# Fitting a minibinder to a primase C-terminal 2 domain

The chemical problem at this site was to cover a mixed surface, where small and nonpolar helical side chains lay among charged groups and polar loops. The target was a primase C-terminal 2 domain-containing protein from Piscirickettsiaceae, and an 87-residue minibinder met it mainly through binder helices 1 and 4.

Target sequence: MQSKTLTPQQLEGVLDYTPIPNDHNRFVAILTAIKSEFGISGKTAAHQWARRAPNFHSANFSTTWQNIQPVDGVTCAGLYYEAKANGWEG

Starting binder: QKEAEEKLEAKYLAKLWNSTDYASFEKVVQEFKEEVDKNEFSPDFLKSYDALKKAYKKYKKKLEKSTDDQAFAILVLKFFNSVALNQ

Folding the sequences together gives this model.
Amino acid sequence: MQSKTLTPQQLEGVLDYTPIPNDHNRFVAILTAIKSEFGISGKTAAHQWARRAPNFHSANFSTTWQNIQPVDGVTCAGLYYEAKANGWEG
Amino acid sequence: QKEAEEKLEAKYLAKLWNSTDYASFEKVVQEFKEEVDKNEFSPDFLKSYDALKKAYKKYKKKLEKSTDDQAFAILVLKFFNSVALNQ
Repeated sequence: MQSKTLTPQQLEGVLDYTPIPNDHNRFVAILTAIKSEFGISGKTAAHQWARRAPNFHSANFSTTWQNIQPVDGVTCAGLYYEAKANGWEG
Repeated sequence: QKEAEEKLEAKYLAKLWNSTDYASFEKVVQEFKEEVDKNEFSPDFLKSYDALKKAYKKYKKKLEKSTDDQAFAILVLKFFNSVALNQ
């Protein structure tokens, strides 16, 4: 990976290749990474990704997203590697 | 060779990304190390591998001591940011 930051367009591409995890802690961690790197600007991409979850509820997403605290030293860098492994061409 | 090396890196880093506890994370680190030790790789690949080694040295004890699943997941995110910054 050449940079620690993704453009918003790259984020959407990466998330297209990022499965919804079965583990709730990983689901929240992915949202945390998006919010930590993109702030409010990442909400639409995060929402579009989260809608793929079998048990998706918009009100639950909004509450979860609102309550997420951005974390220093957290980015979407790990999503890049998972997306690449799943066939994302960047 | 370059494309194969990039796929190998992505494979192992995705396995690390998907780890949910230290035992699984450490096992993948050792598997990757064994792969690197038994084969020859380009200088560019070895530079990328060195970035991973530096990040692992920085985060190993924190990952090992983490007893909360959410804290572990956040540490994995920090680990990956560190890998990216080391490159």

All structures and binding outcomes here were computed, not measured. Each variant was made by mutating the incumbent, the best binder up to that point, and was compared with it.

## 1. S19A

Binder S19, in a loop, had no steady target contact. With S19A installed, predicted binding was equivalent, and the incumbent stayed. Alanine made no steady contact either, so the hydroxyl seemed dispensable.

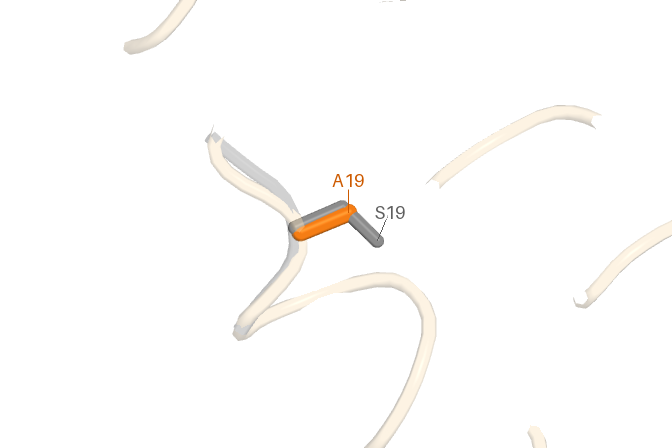
S19A, with the old side chain gray and the new one orange; target residues, blue in close-ups, are too distant to appear here. Each close-up shows one of several predicted models, with close polar atoms joined by dashes; only those that persist from model to model count as bonds in the text.

## 2. F80Y

Binder F80, on helix 4, lay against target A77, G78 and Y81. The F80Y variant was predicted to bind less strongly and was dropped. Tyrosine kept all those neighbors, but its hydroxyl may have been costly to bury in this largely nonpolar spot.

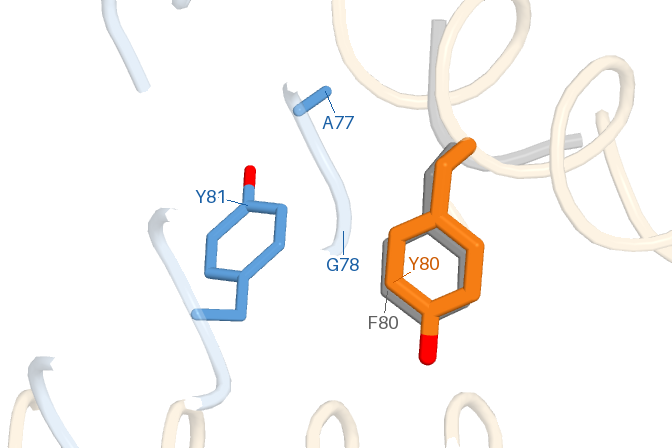
F80Y with target A77, G78 and Y81.

## 3. A14Y

Binder A14, on helix 1, grazed target Y81, E82 and A85. The computed binding call for A14Y was a loss, so alanine stayed. Tyrosine reached target E82 and A85, while binder F80 lost target A77, suggesting that the bulky ring disturbed nearby packing.

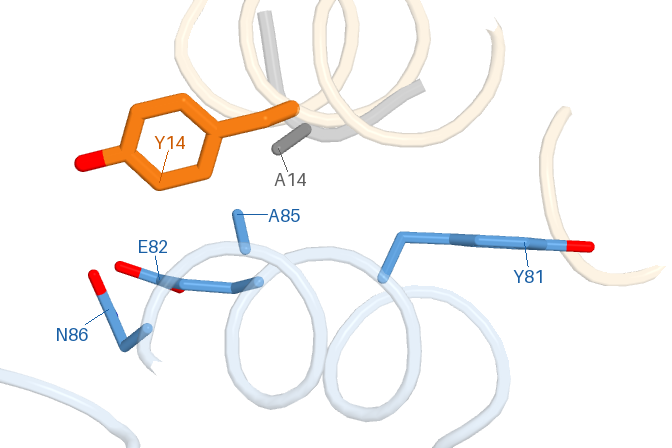
A14Y with target Y81, E82, A85 and N86.

## 4. Q70L

Binder Q70, on helix 4, rested against target N25. Judged against the incumbent, Q70L improved predicted binding and was carried forward. Leucine kept target N25 and added V28 and A29, while binder I74 also reached A29. A hydrocarbon side chain probably suited this nonpolar patch better than an amide.

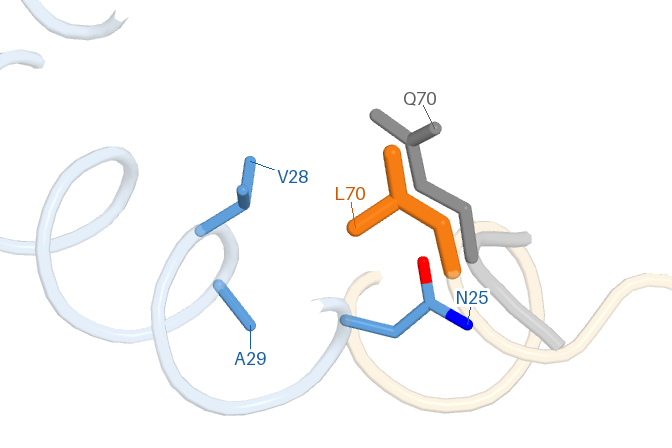
Q70L with target N25, V28 and A29.

## 5. K78D

Binder K78, on helix 4, leaned on target V74. With K78D, the model expected the target to be held far more weakly, and lysine stayed. No reliable bound arrangement emerged. Aspartate lacks lysine's long hydrocarbon stem and might also have repelled nearby target D72.

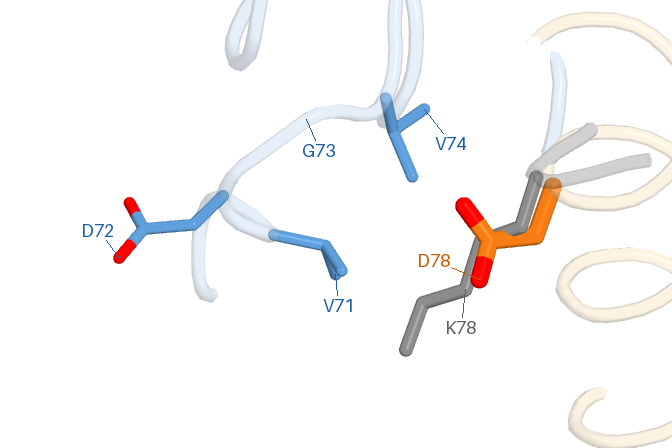
K78D with target V71, D72, G73 and V74.

## 6. N18L

Binder N18, on helix 1, hydrogen-bonded to target R26. With N18L installed, the modelled binder proved equivalent and was not adopted. Leucine only brushed target R26 and E82, so the hydrogen bond apparently contributed little.

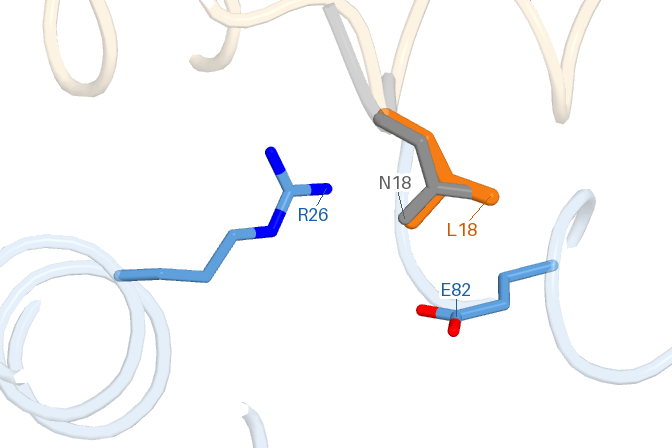
N18L with target R26 and E82.

## 7. I74H

Binder I74, on helix 4, sat against target A29 and T32. The I74H variant was predicted to bind far less strongly and was discarded. Histidine merely skimmed target T32, V71 and V74; binder L70 also lost target V28, and binder W17 lost target I30. The flat, polar ring probably fitted this nonpolar site poorly.

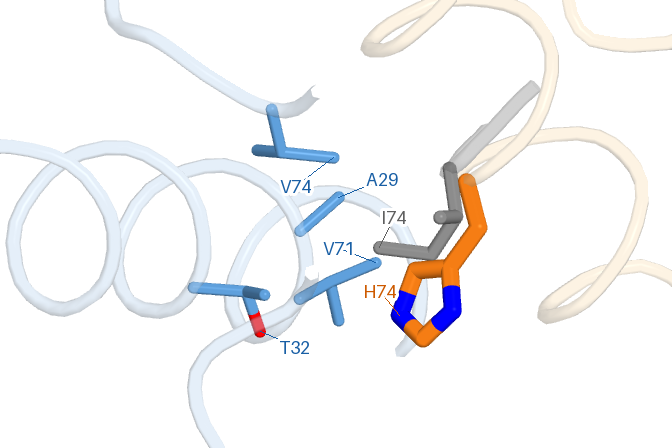
I74H with target A29, T32, V71 and V74.

## 8. F80W

Binder F80 still covered target A77, G78 and Y81. The computed call for F80W was a loss, and phenylalanine remained. Tryptophan kept target G78 and Y81 but lost A77. Together with F80Y, this suggested little tolerance for a larger, more polar ring.

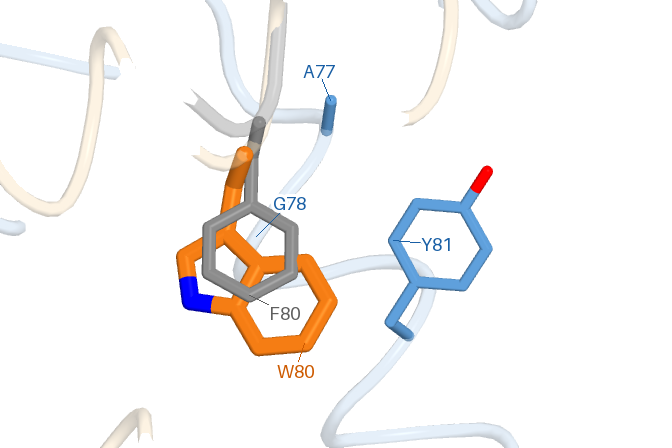
F80W with target A77, G78 and Y81.

## 9. A10S

Binder A10, on helix 1, touched target K84 and A85. Against the incumbent, A10S conferred no change in predicted binding and was set aside. Serine kept both contacts, presumably because it is close to alanine in size.

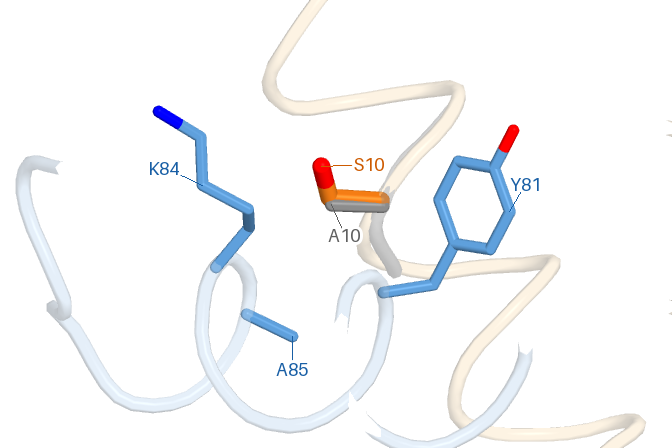
A10S with target Y81, K84 and A85.

## 10. A10I

The same alanine, beside target K84 and A85, was changed to isoleucine. With A10I, the target was expected to be held more tightly, and this variant became the incumbent. The partners were unchanged, but isoleucine probably buried more nonpolar surface against target A85 and the stem of K84.

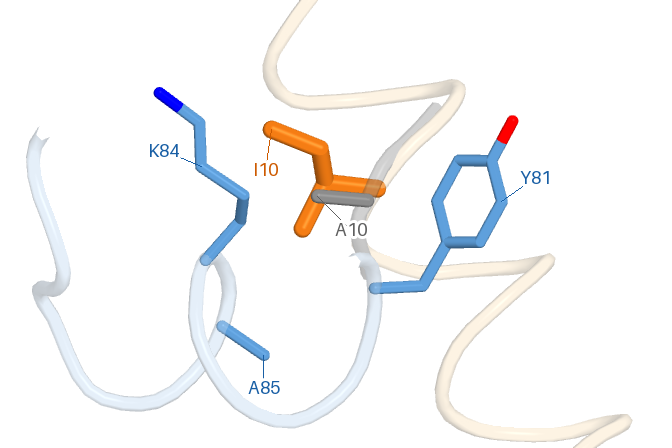
A10I with target Y81, K84 and A85.

## 11. A14I/W17Y

On helix 1, binder A14 lightly met target Y81, E82 and A85, while binder W17 contacted target R26, I30, G78, L79 and E82. With A14I/W17Y installed, the predicted binder was far inferior and was rejected. Isoleucine met target E82 and A85. Tyrosine kept a backbone hydrogen bond to target R26 but lost packing against R26 and I30. Either the smaller ring or crowding at position 14 could have been responsible.

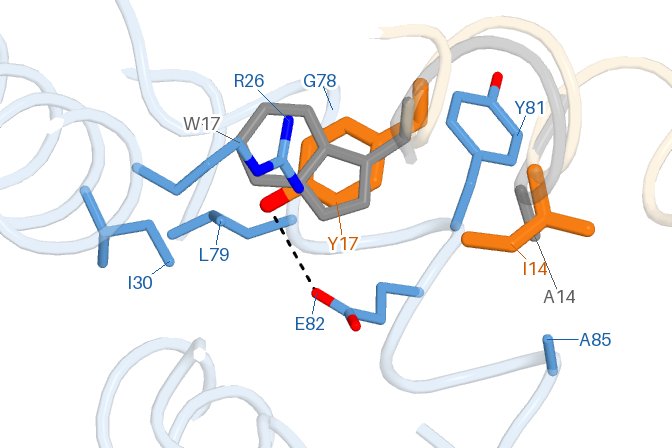
A14I/W17Y with target R26, I30, G78, L79, Y81, E82 and A85.

## 12. I74L

Binder I74 still adjoined target A29 and T32. The I74L variant was predicted to bind as strongly, so isoleucine stayed. Leucine preserved both contacts, suggesting that aliphatic bulk mattered more than exact branching.

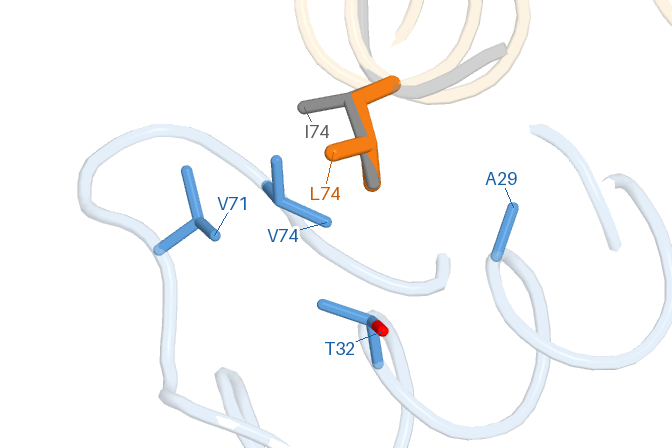
I74L with target A29, T32, V71 and V74.

## 13. L85S/Q87V

Binder L85, on helix 4, had no lasting target contact, and the terminal Q87 grazed target M1 and Q2. The computed call for L85S/Q87V was no change, and neither mutation was kept. Serine found no partner, while valine settled against target M1, a contact probably too peripheral to matter.

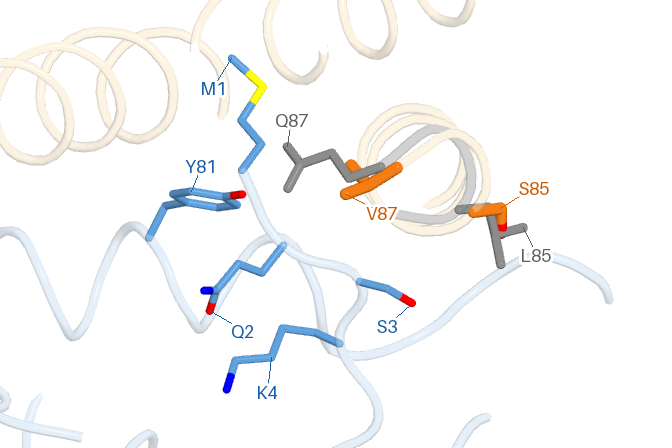
L85S/Q87V with target M1, Q2, S3, K4 and Y81.

## 14. L77W/Q87N

Binder L77, on helix 4, nestled among target A29, A33 and V74, while binder Q87 brushed target M1 and Q2. Against the incumbent, L77W/Q87N greatly diminished predicted binding and was dropped. The model could not place the binder with confidence. Tryptophan overfilling the leucine site seemed the likelier cause, although neither mutation was tested alone.

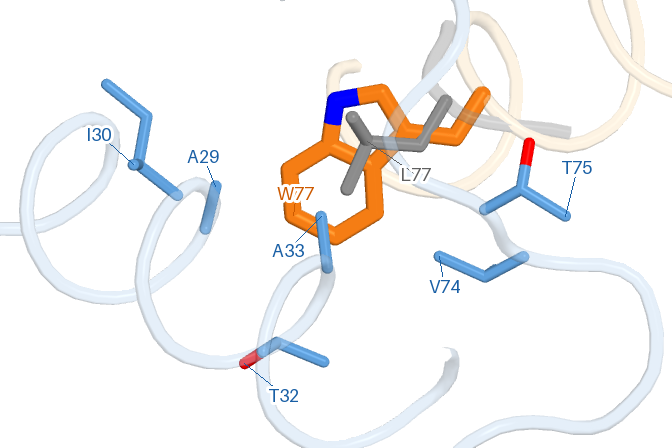
L77W with target A29, I30, T32, A33, V74 and T75.

## 15. I74N

Binder I74, against target A29 and T32, was changed to asparagine. With I74N, the predicted hold on the target was far weaker, and the incumbent stood. No dependable complex emerged. With leucine tolerated and both polar replacements strongly disfavored, this position appeared to need a hydrophobic side chain.

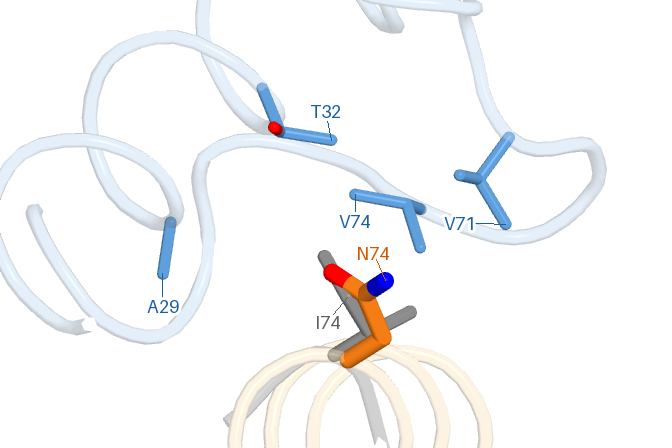
I74N with target A29, T32, V71 and V74.

## 16. N81Y

Binder N81, on helix 4, hydrogen-bonded to target T75 and the backbone of G73. With N81Y installed, modelled binding was equivalent, and asparagine stayed. Tyrosine lay against both residues without those bonds, so ring packing may have compensated for their loss.

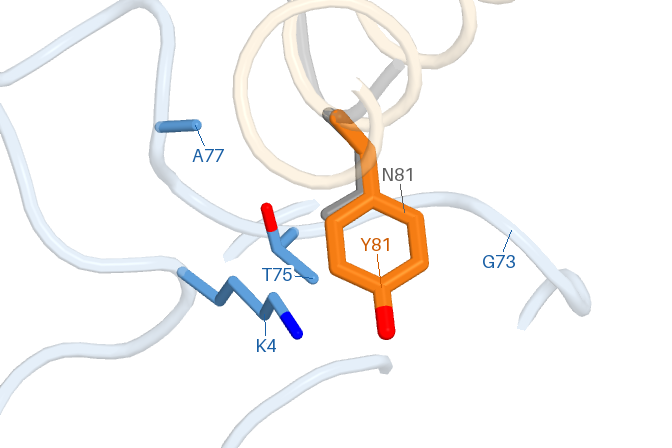
N81Y with target K4, G73, T75 and A77.

## 17. L13G/A73Y

Binder L13, on helix 1, rested on target Y81, and binder A73, on helix 4, just reached target A29. The L13G/A73Y variant was predicted to bind more strongly and became the incumbent. Glycine gave up most contact with target Y81, while tyrosine spread across target D23, N25 and R26 and hydrogen-bonded to D23. That added coverage plausibly explained the gain, but neither mutation was isolated.

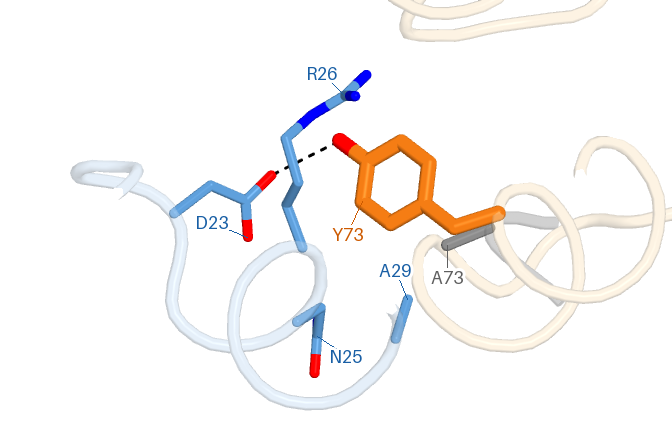
A73Y with target D23, N25, R26 and A29.

## 18. D69E/Y73M

On helix 4, binder D69 touched target N25 and lay near the like-charged D23, while binder Y73 covered target D23, N25 and R26. The computed call for D69E/Y73M was no change, so the incumbent remained. Glutamate stayed near target D23 and hydrogen-bonded to N25. Methionine lost target D23 but contacted N25, R26 and A29. Tyrosine's hydrogen bond therefore seemed replaceable, at least in this pairing.

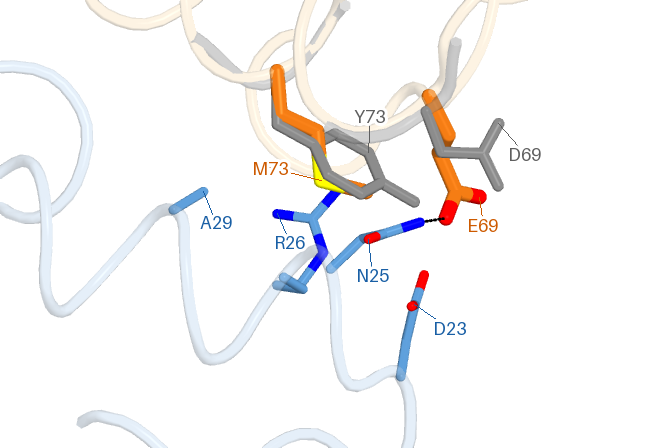
D69E/Y73M with target D23, N25, R26 and A29.

## 19. E6Q/N18A

On helix 1, binder E6 formed a salt bridge with target K84, and binder N18 now only skimmed target R26 and E82. Against the incumbent, E6Q/N18A left predicted binding unchanged and was not kept. Glutamine grazed target Y80 and K84, and alanine grazed R26. The lost salt bridge probably mattered little, as is common where water competes for exposed charges.

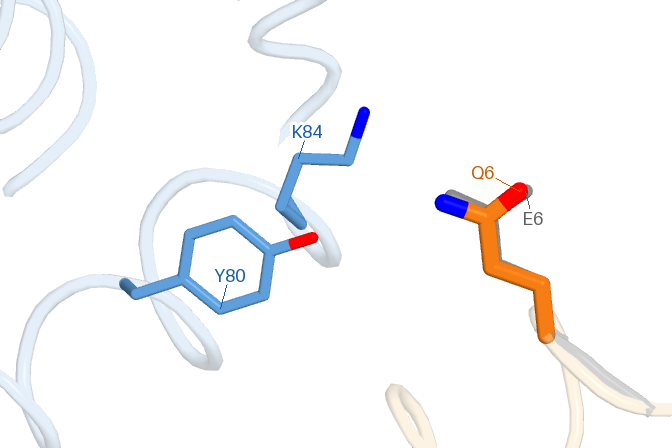
E6Q with target Y80 and K84.

## The final design and what this target wants

The best design carried A10I/L13G/Q70L/A73Y. It was predicted to bind far better than the start, with a confidently modelled interface.

Final binder: QKEAEEKLEIKYGAKLWNSTDYASFEKVVQEFKEEVDKNEFSPDFLKSYDALKKAYKKYKKKLEKSTDDLAFYILVLKFFNSVALNQ

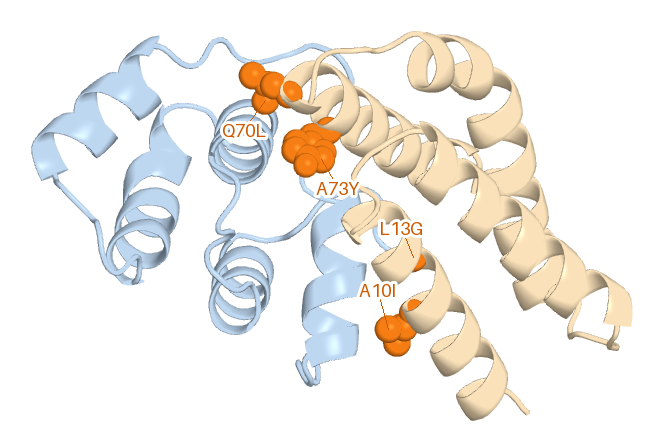
The final complex, with the target pale blue, the binder pale orange and side chains that differ from the start as orange spheres.

The predictions favored close-fitting nonpolar side chains on binder helix 4: leucine at 70 against target V28 and A29, isoleucine or leucine at 74 against target A29 and T32, and phenylalanine at 80 against target A77, G78 and Y81. Lysine at 78, beside target V74, was preferred to aspartate, and helix 1 benefited from isoleucine at 10 against target K84 and A85.

Evidence from paired mutations, which was less direct, favored keeping binder W17 against target R26 and I30, keeping binder L77 among target A29, A33 and V74, and placing a larger residue such as tyrosine or methionine at 73, over target N25 and R26. The polar contacts of binder E6, N18 and N81 appeared replaceable.

The predictions argued against polar residues at binder position 74, aspartate at 78, tyrosine at 14, tyrosine or tryptophan at 80, and probably tryptophan at 77.